Recognition of a PatA-like N-terminal domain by a helical minibinder

A tryptophan on a helix of the target offers a broad ring for packing and an indole NH for hydrogen bonding. The target is a bacterial PatA-like N-terminal domain-containing protein, and its partner here is a 68-residue minibinder built from two helices.

Target sequence: MGQSISGQLQYLSLPDVVSLINQSSMNGSLQVTTEDGVKGTLIFVGGKLVHAVYGNIFGDEAANHIMTWTNGTFSFTPGDWDGDPTITLSVEKFILDHTLRQDEDIAEIGQSISGTHQIRLARDTSQPDGIVLEPVEWSFLSCIQDGVSIAQITSELEITTDEARRIVAKLTKLGFVKIVTE

Starting binder: MSEREKLKAKIEKQQKLLFKAYDELMKANEKVINGDDSMESIQEEANAYQKYRKIKKELFDLMIELQQ

Computed backbone of the complex, before any changes:
Amino acid sequence: MGQSISGQLQYLSLPDVVSLINQSSMNGSLQVTTEDGVKGTLIFVGGKLVHAVYGNIFGDEAANHIMTWTNGTFSFTPGDWDGDPTITLSVEKFILDHTLRQDEDIAEIGQSISGTHQIRLARDTSQPDGIVLEPVEWSFLSCIQDGVSIAQITSELEITTDEARRIVAKLTKLGFVKIVTE
Amino acid sequence: MSEREKLKAKIEKQQKLLFKAYDELMKANEKVINGDDSMESIQEEANAYQKYRKIKKELFDLMIELQQ
């Protein structure tokens, strides 16, 4: 039988709440809200984490972000899930601290980018799976071929230099491209 | 049609499917972001994400293949 459970993270940490859900084999959603009002959802079937969402970030990547939260409130609501899991990590896995890889790292990478730099597609084994790329970012990827420069792609897509820098920095950090410096 | 031309056509087809899946995902995500946190809406969003994710992986694999 499932029952609603709620509390505050300062008194019962997320790892403890997740452990309780796991030990009790509960089915349902765990809604977490930070003191700043940021919300995340974790979904459990038989006590196992099967899905996570945080804004427009999904799966393992979302779970990694949510599990780092140390303040706020939580609310567990019993419910059934019959979809495919979006999670491949175990509850016991702890993310690397990747919050520094977001805006700070992207801005620093963007400052080092020149339109004369060439760019190629790459497959990095560390590519996060839960990131949704925008159509303009996919259009950028589709323009990449041998010897192409960032300035050439920028002109072809008719985007600004600032937007091109943002796209290249993001795609580089996520492991979709590599800048060829010579 | 050469193998390279066949691959380019497949990429174009997959990219159109990706943009459609992206639009459907954003519609479902907007409902959740705007406060609909029911299991039904979260499941609908997750299903749309899985469709996008599968097409994303296929498309990027094809783009890598074309680069070779």
């Amino acid at each position: 039988m499932g029952q609603s459970i709620s509390g505050q993270l300062q008194y019962l940490s997320l790892p403890d709440v997740v452990s309780l859900i796991n030990q009790s084999s509960m089915n349902g959603s765990l809604q977490v809200t930070t003191e700043d009002g940021v919300k995340g959802t974790l979904i459990f079937v038989g006590g196992k984490l099967v899905h996570a969402v945080y804004g427009n970030i999904f799966g393992d990547e979302a779970a990694n972000h949510i599990m780092t939260w140390t303040n706020g409130t939580f609310s567990f609501t019993p419910g059934d899930w019959d979809g495919d899991p979006t999670i491949t990590l175990s509850v016991e896995k702890f993310i690397l601290d990747h919050t520094l890889r977001q805006d700070e790292d992207i801005a620093e990478i963007g400052q080092s980018i020149s339109g004369t730099h060439q760019i190629r597609l790459a497959r990095d084994t560390s590519q996060p799976d839960g990131i949704v790329l925008e159509p303009v970012e996919w259009s950028f990827l589709s323009c990449i071929q041998d010897g192409v420069s960032i300035a050439q792609i920028t002109s072809e897509l008719e985007i600004t230099t600032d937007e091109a820098r943002r796209i290249v920095a993001k795609l580089t950090k996520l492991g979709f491209v590599k800048i060829v410096t010579e | 049609m050469s193998e390279r031309e066949k691959l380019k056509a497949k990429i174009e087809k997959q990219q159109k499917l990706l943009f459609k899946a992206y639009d459907e995902l954003m519609k479902a995500n907007e409902k959740v972001i705007n406060g609909d946190d029911s299991m039904e809406s979260i499941q609908e969003e997750a299903n749309a994400y899985q469709k996008y994710r599968k097409i994303k992986k296929e498309l990027f694999d094809l783009m890598i293949e074309l680069q070779q």

That tryptophan, Trp138, meets side chains from both binder helices. From there the site runs past the target's Val132 and Phe58 to a patch around Ile43 and Trp81. All structures and outcomes are computed, with each effect on binding judged from how a predicted interface scores rather than from experiment. Each mutant is compared with the baseline, the best design up to that point.

M39K ranks far worse. The binder's Met39, in its second helix, lies against the target's Gly28, Ile43, Gly79, Asp80 and Trp81, whereas lysine only grazes Asp80. Nearby binder residues lose contacts too. The patch probably suits a flexible nonpolar chain, and a neighbouring aspartate seems too little to pay for burying a charge.

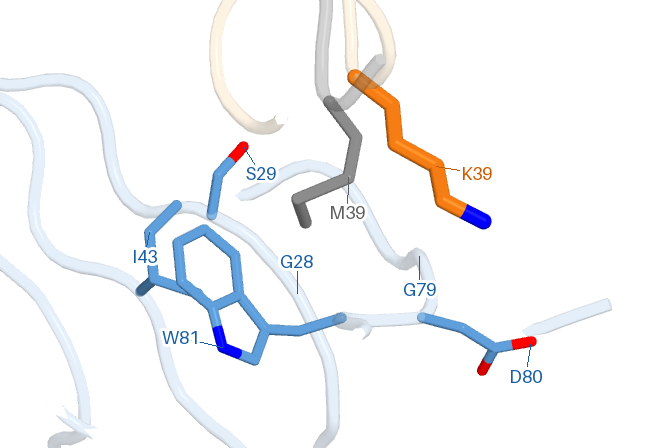
M39K near the target's Ile43, Asp80 and Trp81, with the old side chain gray, the new one orange and target residues blue. Throughout, dashed lines are the polar contacts of just the one model drawn; the discussion ignores those that don't recur across predictions.

I33Q ranks about the same as the baseline. The binder's Ile33, in the first helix, scarcely reaches the target's Gly55. Glutamine rests against that glycine and hydrogen bonds to its backbone, but a bond at the rim may gain little over one made to water.

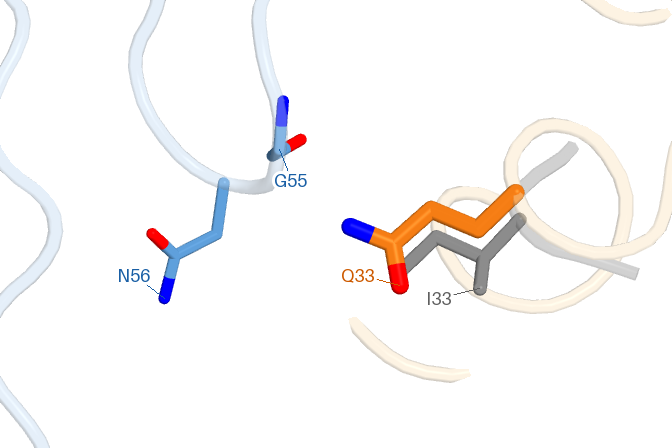
I33Q beside the target's Gly55 and Asn56.

The mutant I33H+E45R+D61E ranks far worse. On the binder, His33 makes a backbone hydrogen bond with the target's Lys39. Position 45 trades packing on the target's Phe58 for contact with Val53 and a hydrogen bond to Thr41, while position 61 loses its salt bridge to Arg123. The binder's Asn29 also releases the target's Gly55 and Asn56. The damage cannot be assigned to a single substitution.

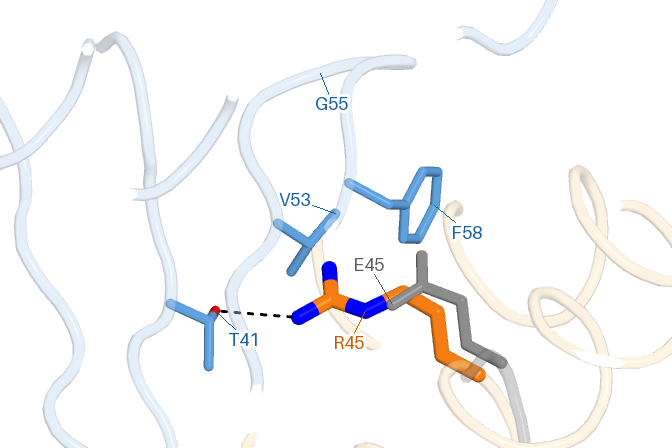
E45R among the target's Thr41, Val53 and Phe58.

With M63L, the ranking is essentially unchanged. Late in the binder's second helix, leucine covers the same target residues as methionine: Trp138, Leu141 and Ser142. Either nonpolar chain appears adequate for this surface.

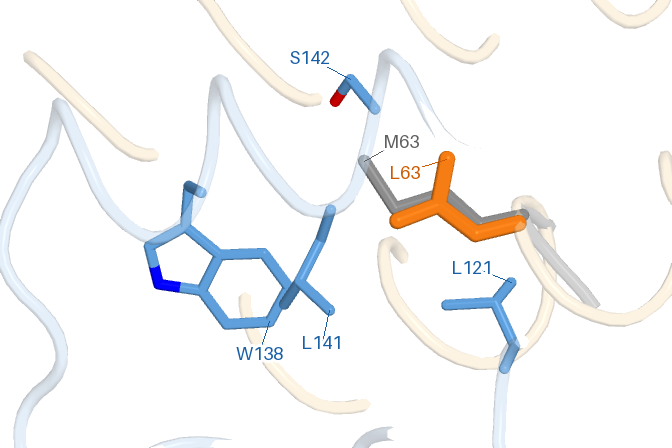
M63L against the target's Trp138, Leu141 and Ser142.

I33L also ranks level with the baseline. Leucine makes firmer contact with the target's Gly55 than isoleucine does, but glycine offers little surface to bury, which may explain the indifference.

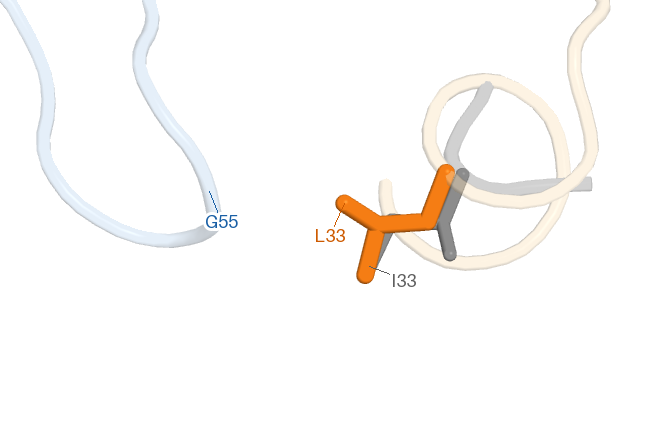
I33L next to the target's Gly55.

Y22R ranks worse. The binder's Tyr22, in the first helix, lies over the target's Val132, Glu134 and Pro135. Arginine keeps those contacts, adding a salt bridge to Glu134 and a hydrogen bond to the Leu133 backbone, yet the binder's Leu25 and Tyr49 slip off Val132. The aromatic ring plausibly supports a nonpolar cluster worth more than the new polar bonds.

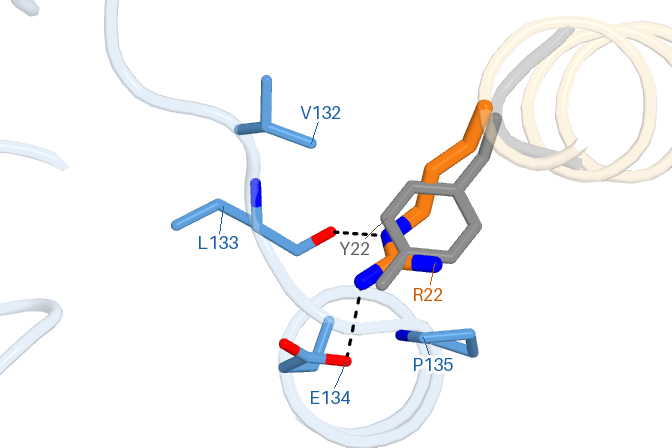
Y22R over the target's Val132, Leu133, Glu134 and Pro135.

D61E makes no appreciable difference to the ranking. The binder's Asp61 pairs with the target's Arg123, whereas the longer glutamate finds no lasting partner. That salt bridge thus seems dispensable, and suspicion for the earlier combined mutant shifts toward I33H, E45R or their interplay.

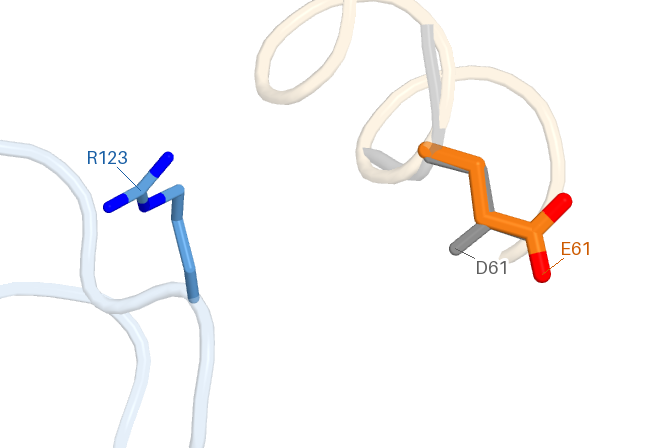
D61E near the target's Arg123.

F60W ranks on a par with the baseline. The binder's Phe60 touches the target's Ala122, Arg123, Trp138 and Phe176. Tryptophan keeps Phe176 and exchanges the rest for Leu121 and Gln127, suggesting room for a larger ring but no reward for it.

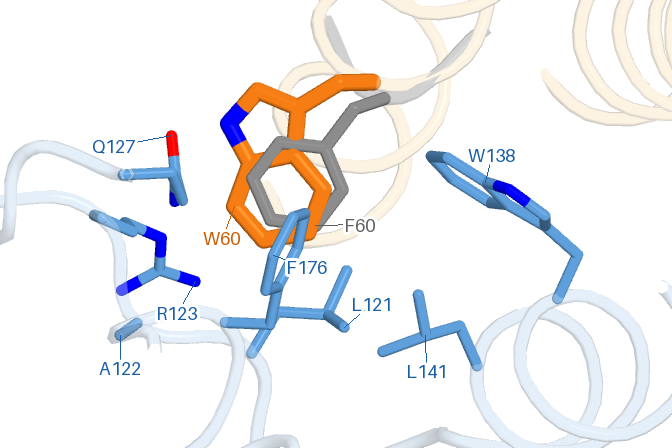
F60W among the target's Leu121, Gln127, Trp138 and Phe176.

For N29V+R53K+F60V, the ranking is far worse. Valine at binder position 29 cannot make asparagine's hydrogen bond to the backbone of the target's Gly55, and it loses contact with Asn56. Lysine at 53 preserves the salt bridge to the target's Asp129, while valine at 60 retains only Trp138 of the ring's former partners. Either valine could be responsible, but neither is tested alone.

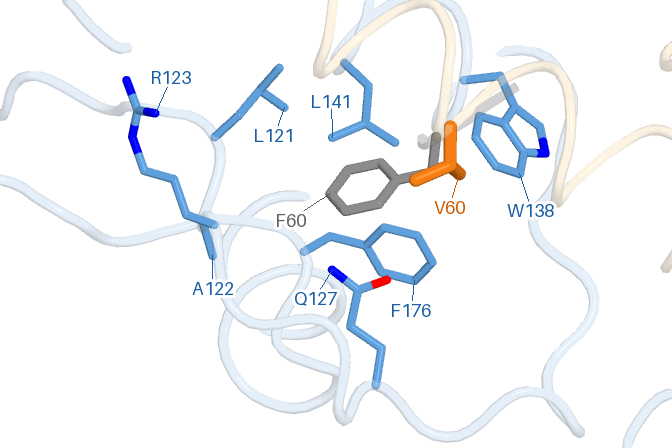
F60V with the target's Ala122, Arg123, Trp138 and Phe176.

Q15V+Y52L+K56Y ranks far worse. In the baseline, the binder's Gln15 only brushes the target helix bearing Trp138. The binder's Tyr52 sits on the target's Val132 and hydrogen bonds to Trp138 and the Leu133 backbone, while its Lys56 touches Trp138 and bonds to the backbone of Asp129 and Ile131. The mutant cannot be placed reliably, so its contacts are unknown. Losing the hydroxyl at 52 or crowding position 56 with a ring are possible causes.

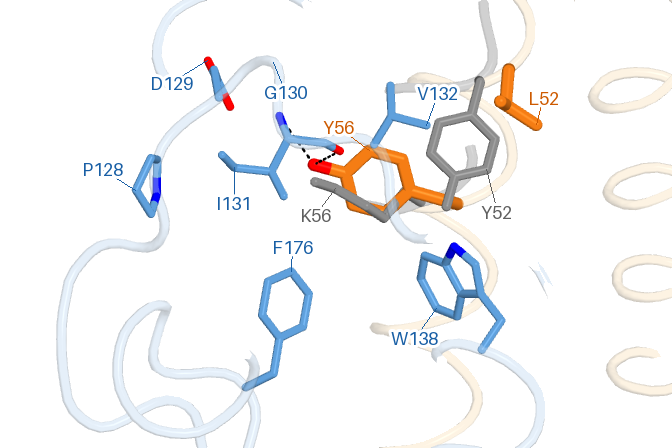
K56Y and Y52L near the target's Asp129, Ile131, Val132 and Trp138.

K56A ranks better and becomes the baseline. Alanine, in the binder's second helix, still touches the target's Trp138 but gives up lysine's hydrogen bonds to the backbone of Asp129 and Ile131. The binder's Tyr49 now bonds to the target's Asp129 side chain and Gly130 backbone. Alanine favors a helix and avoids confining a long charged chain, which may outweigh the lost bonds.

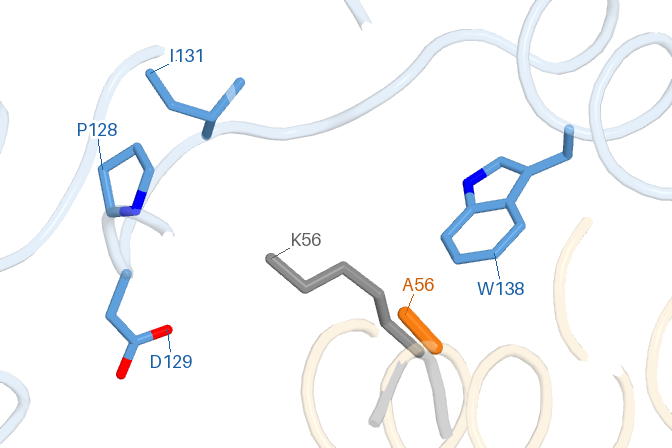
K56A beside the target's Asp129, Ile131 and Trp138.

Added to that baseline, Q50L+L59F+I64L ranks better, and all three substitutions are carried forward. Leucine at binder position 50 gives up a hydrogen bond to the backbone of the target's Pro85 and lies against Asp84 and Thr86. Phenylalanine at 59 presents a ring to Trp138 where leucine sat. Leucine at 64 keeps the target's Leu121 and adds packing and a backbone hydrogen bond with Arg123. Improved nonpolar fit is a reasonable inference, although the credit belongs to the set.

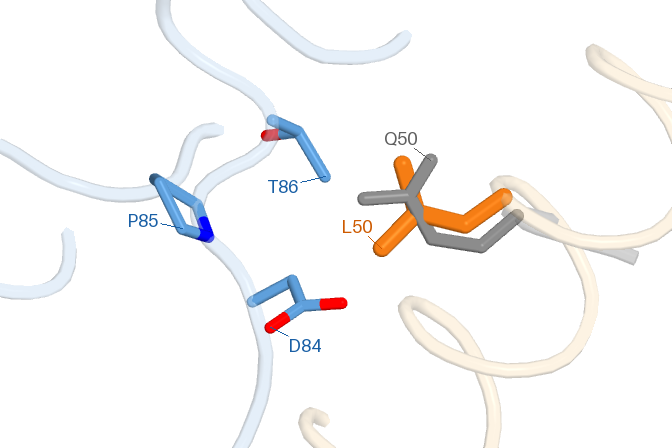
Q50L by the target's Asp84, Pro85 and Thr86.

L18V leaves the ranking about where it is. The shorter valine, in the binder's first helix, still reaches the target's Trp138, so the exact length of this nonpolar chain appears to matter little.

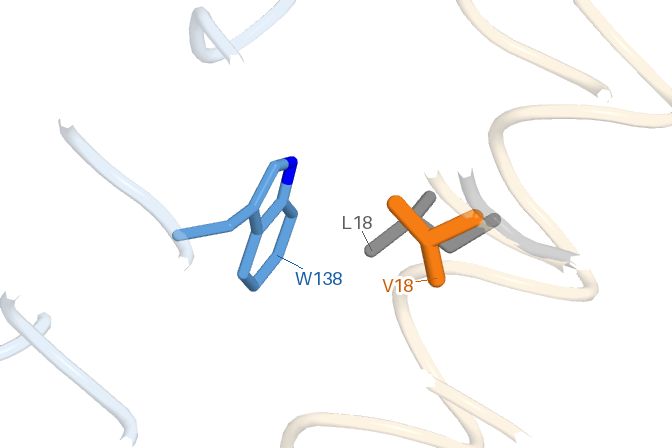
L18V against the target's Trp138.

Y22M+Y49S+Y52F ranks far worse. All three binder tyrosines touch the target's Val132 in the baseline. Tyr49 also spans the target's Phe58, Thr86 and Gly130, and Tyr52 hydrogen bonds to Trp138 and the Leu133 backbone. The mutant removes two rings and the hydroxyl at 52, and no dependable binding geometry emerges. The tyrosines probably matter as a group, though their separate shares are unresolved.

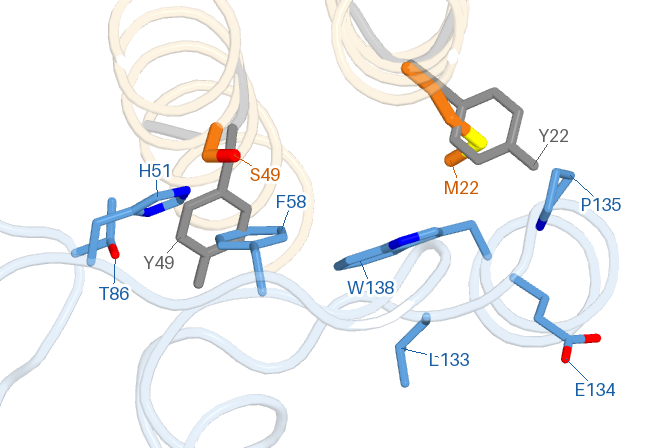
Y49S and Y22M with the target's Phe58, Thr86, Glu134 and Pro135.

The mutant E24R+I33Q+R53K ranks much like the baseline. Binder position 24 has no persistent target contact with either charge, Gln33 rests on the target's Gly55, and Lys53 maintains the salt bridge to Asp129. Lysine therefore seems an acceptable stand-in for arginine, which makes it a less likely culprit in N29V+R53K+F60V.

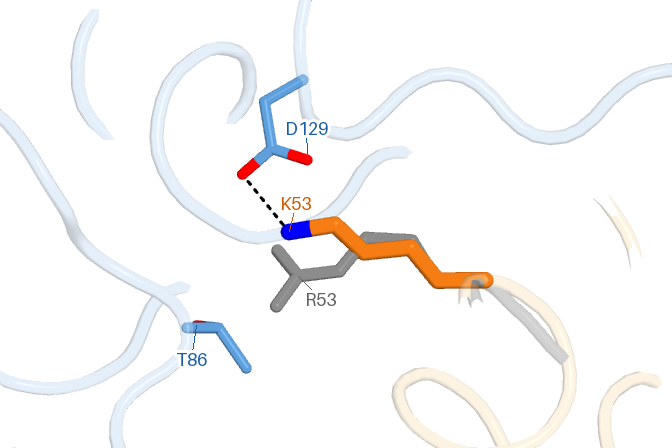
R53K near the target's Thr86 and Asp129.

I33Q alone, now on the updated baseline, again ranks about the same. The binder's glutamine touches the target's Gly55, this time without a hydrogen bond, consistent with a peripheral contact of little consequence.

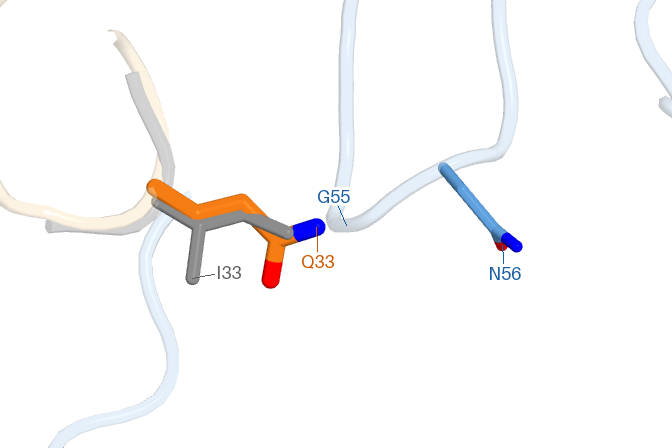
I33Q alongside the target's Gly55 and Asn56.

The best design overall is K56A+Q50L+L59F+I64L. It ranks far better than the starting binder, and its interface is predicted with confidence.

Final binder: MSEREKLKAKIEKQQKLLFKAYDELMKANEKVINGDDSMESIQEEANAYLKYRKIAKEFFDLMLELQQ

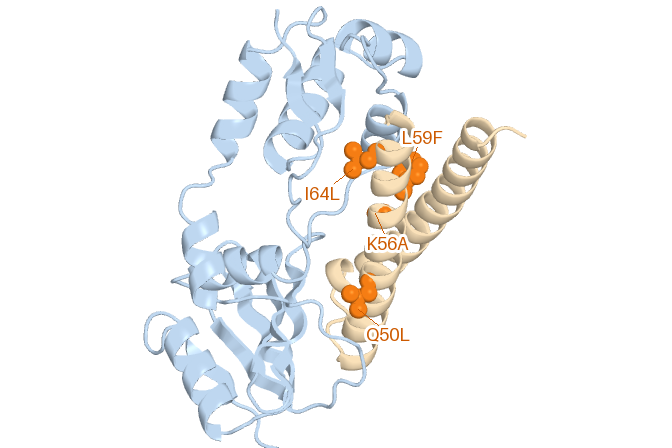
The final complex, with the target pale blue, the binder pale orange and the side chains that differ from the start as orange spheres.

For this target, the predictions favor nonpolar cover for Trp138, supplied by binder positions 18, 59 and 63, with a small alanine preferred to lysine at 56. They favor keeping the binder's Tyr22, Tyr49 and Tyr52 around the target's Val132, and its Met39 on the Ile43 and Trp81 patch. Leu50, Phe59 and Leu64 are favored as a set. On less direct evidence, the binder should keep a hydrogen-bonding asparagine at 29, an aromatic ring at 60 and a positive charge at 53 facing the target's Asp129.

The modelled interface is harmed by lysine at 39, by arginine at 22 and by replacing the three tyrosines together. Histidine at 33 with arginine at 45 is suspect, as is leucine at 52 with tyrosine at 56. Otherwise, the tested changes at rim positions 33 and 61 matter little, and an extra hydrogen bond or salt bridge is no guarantee of stronger predicted binding.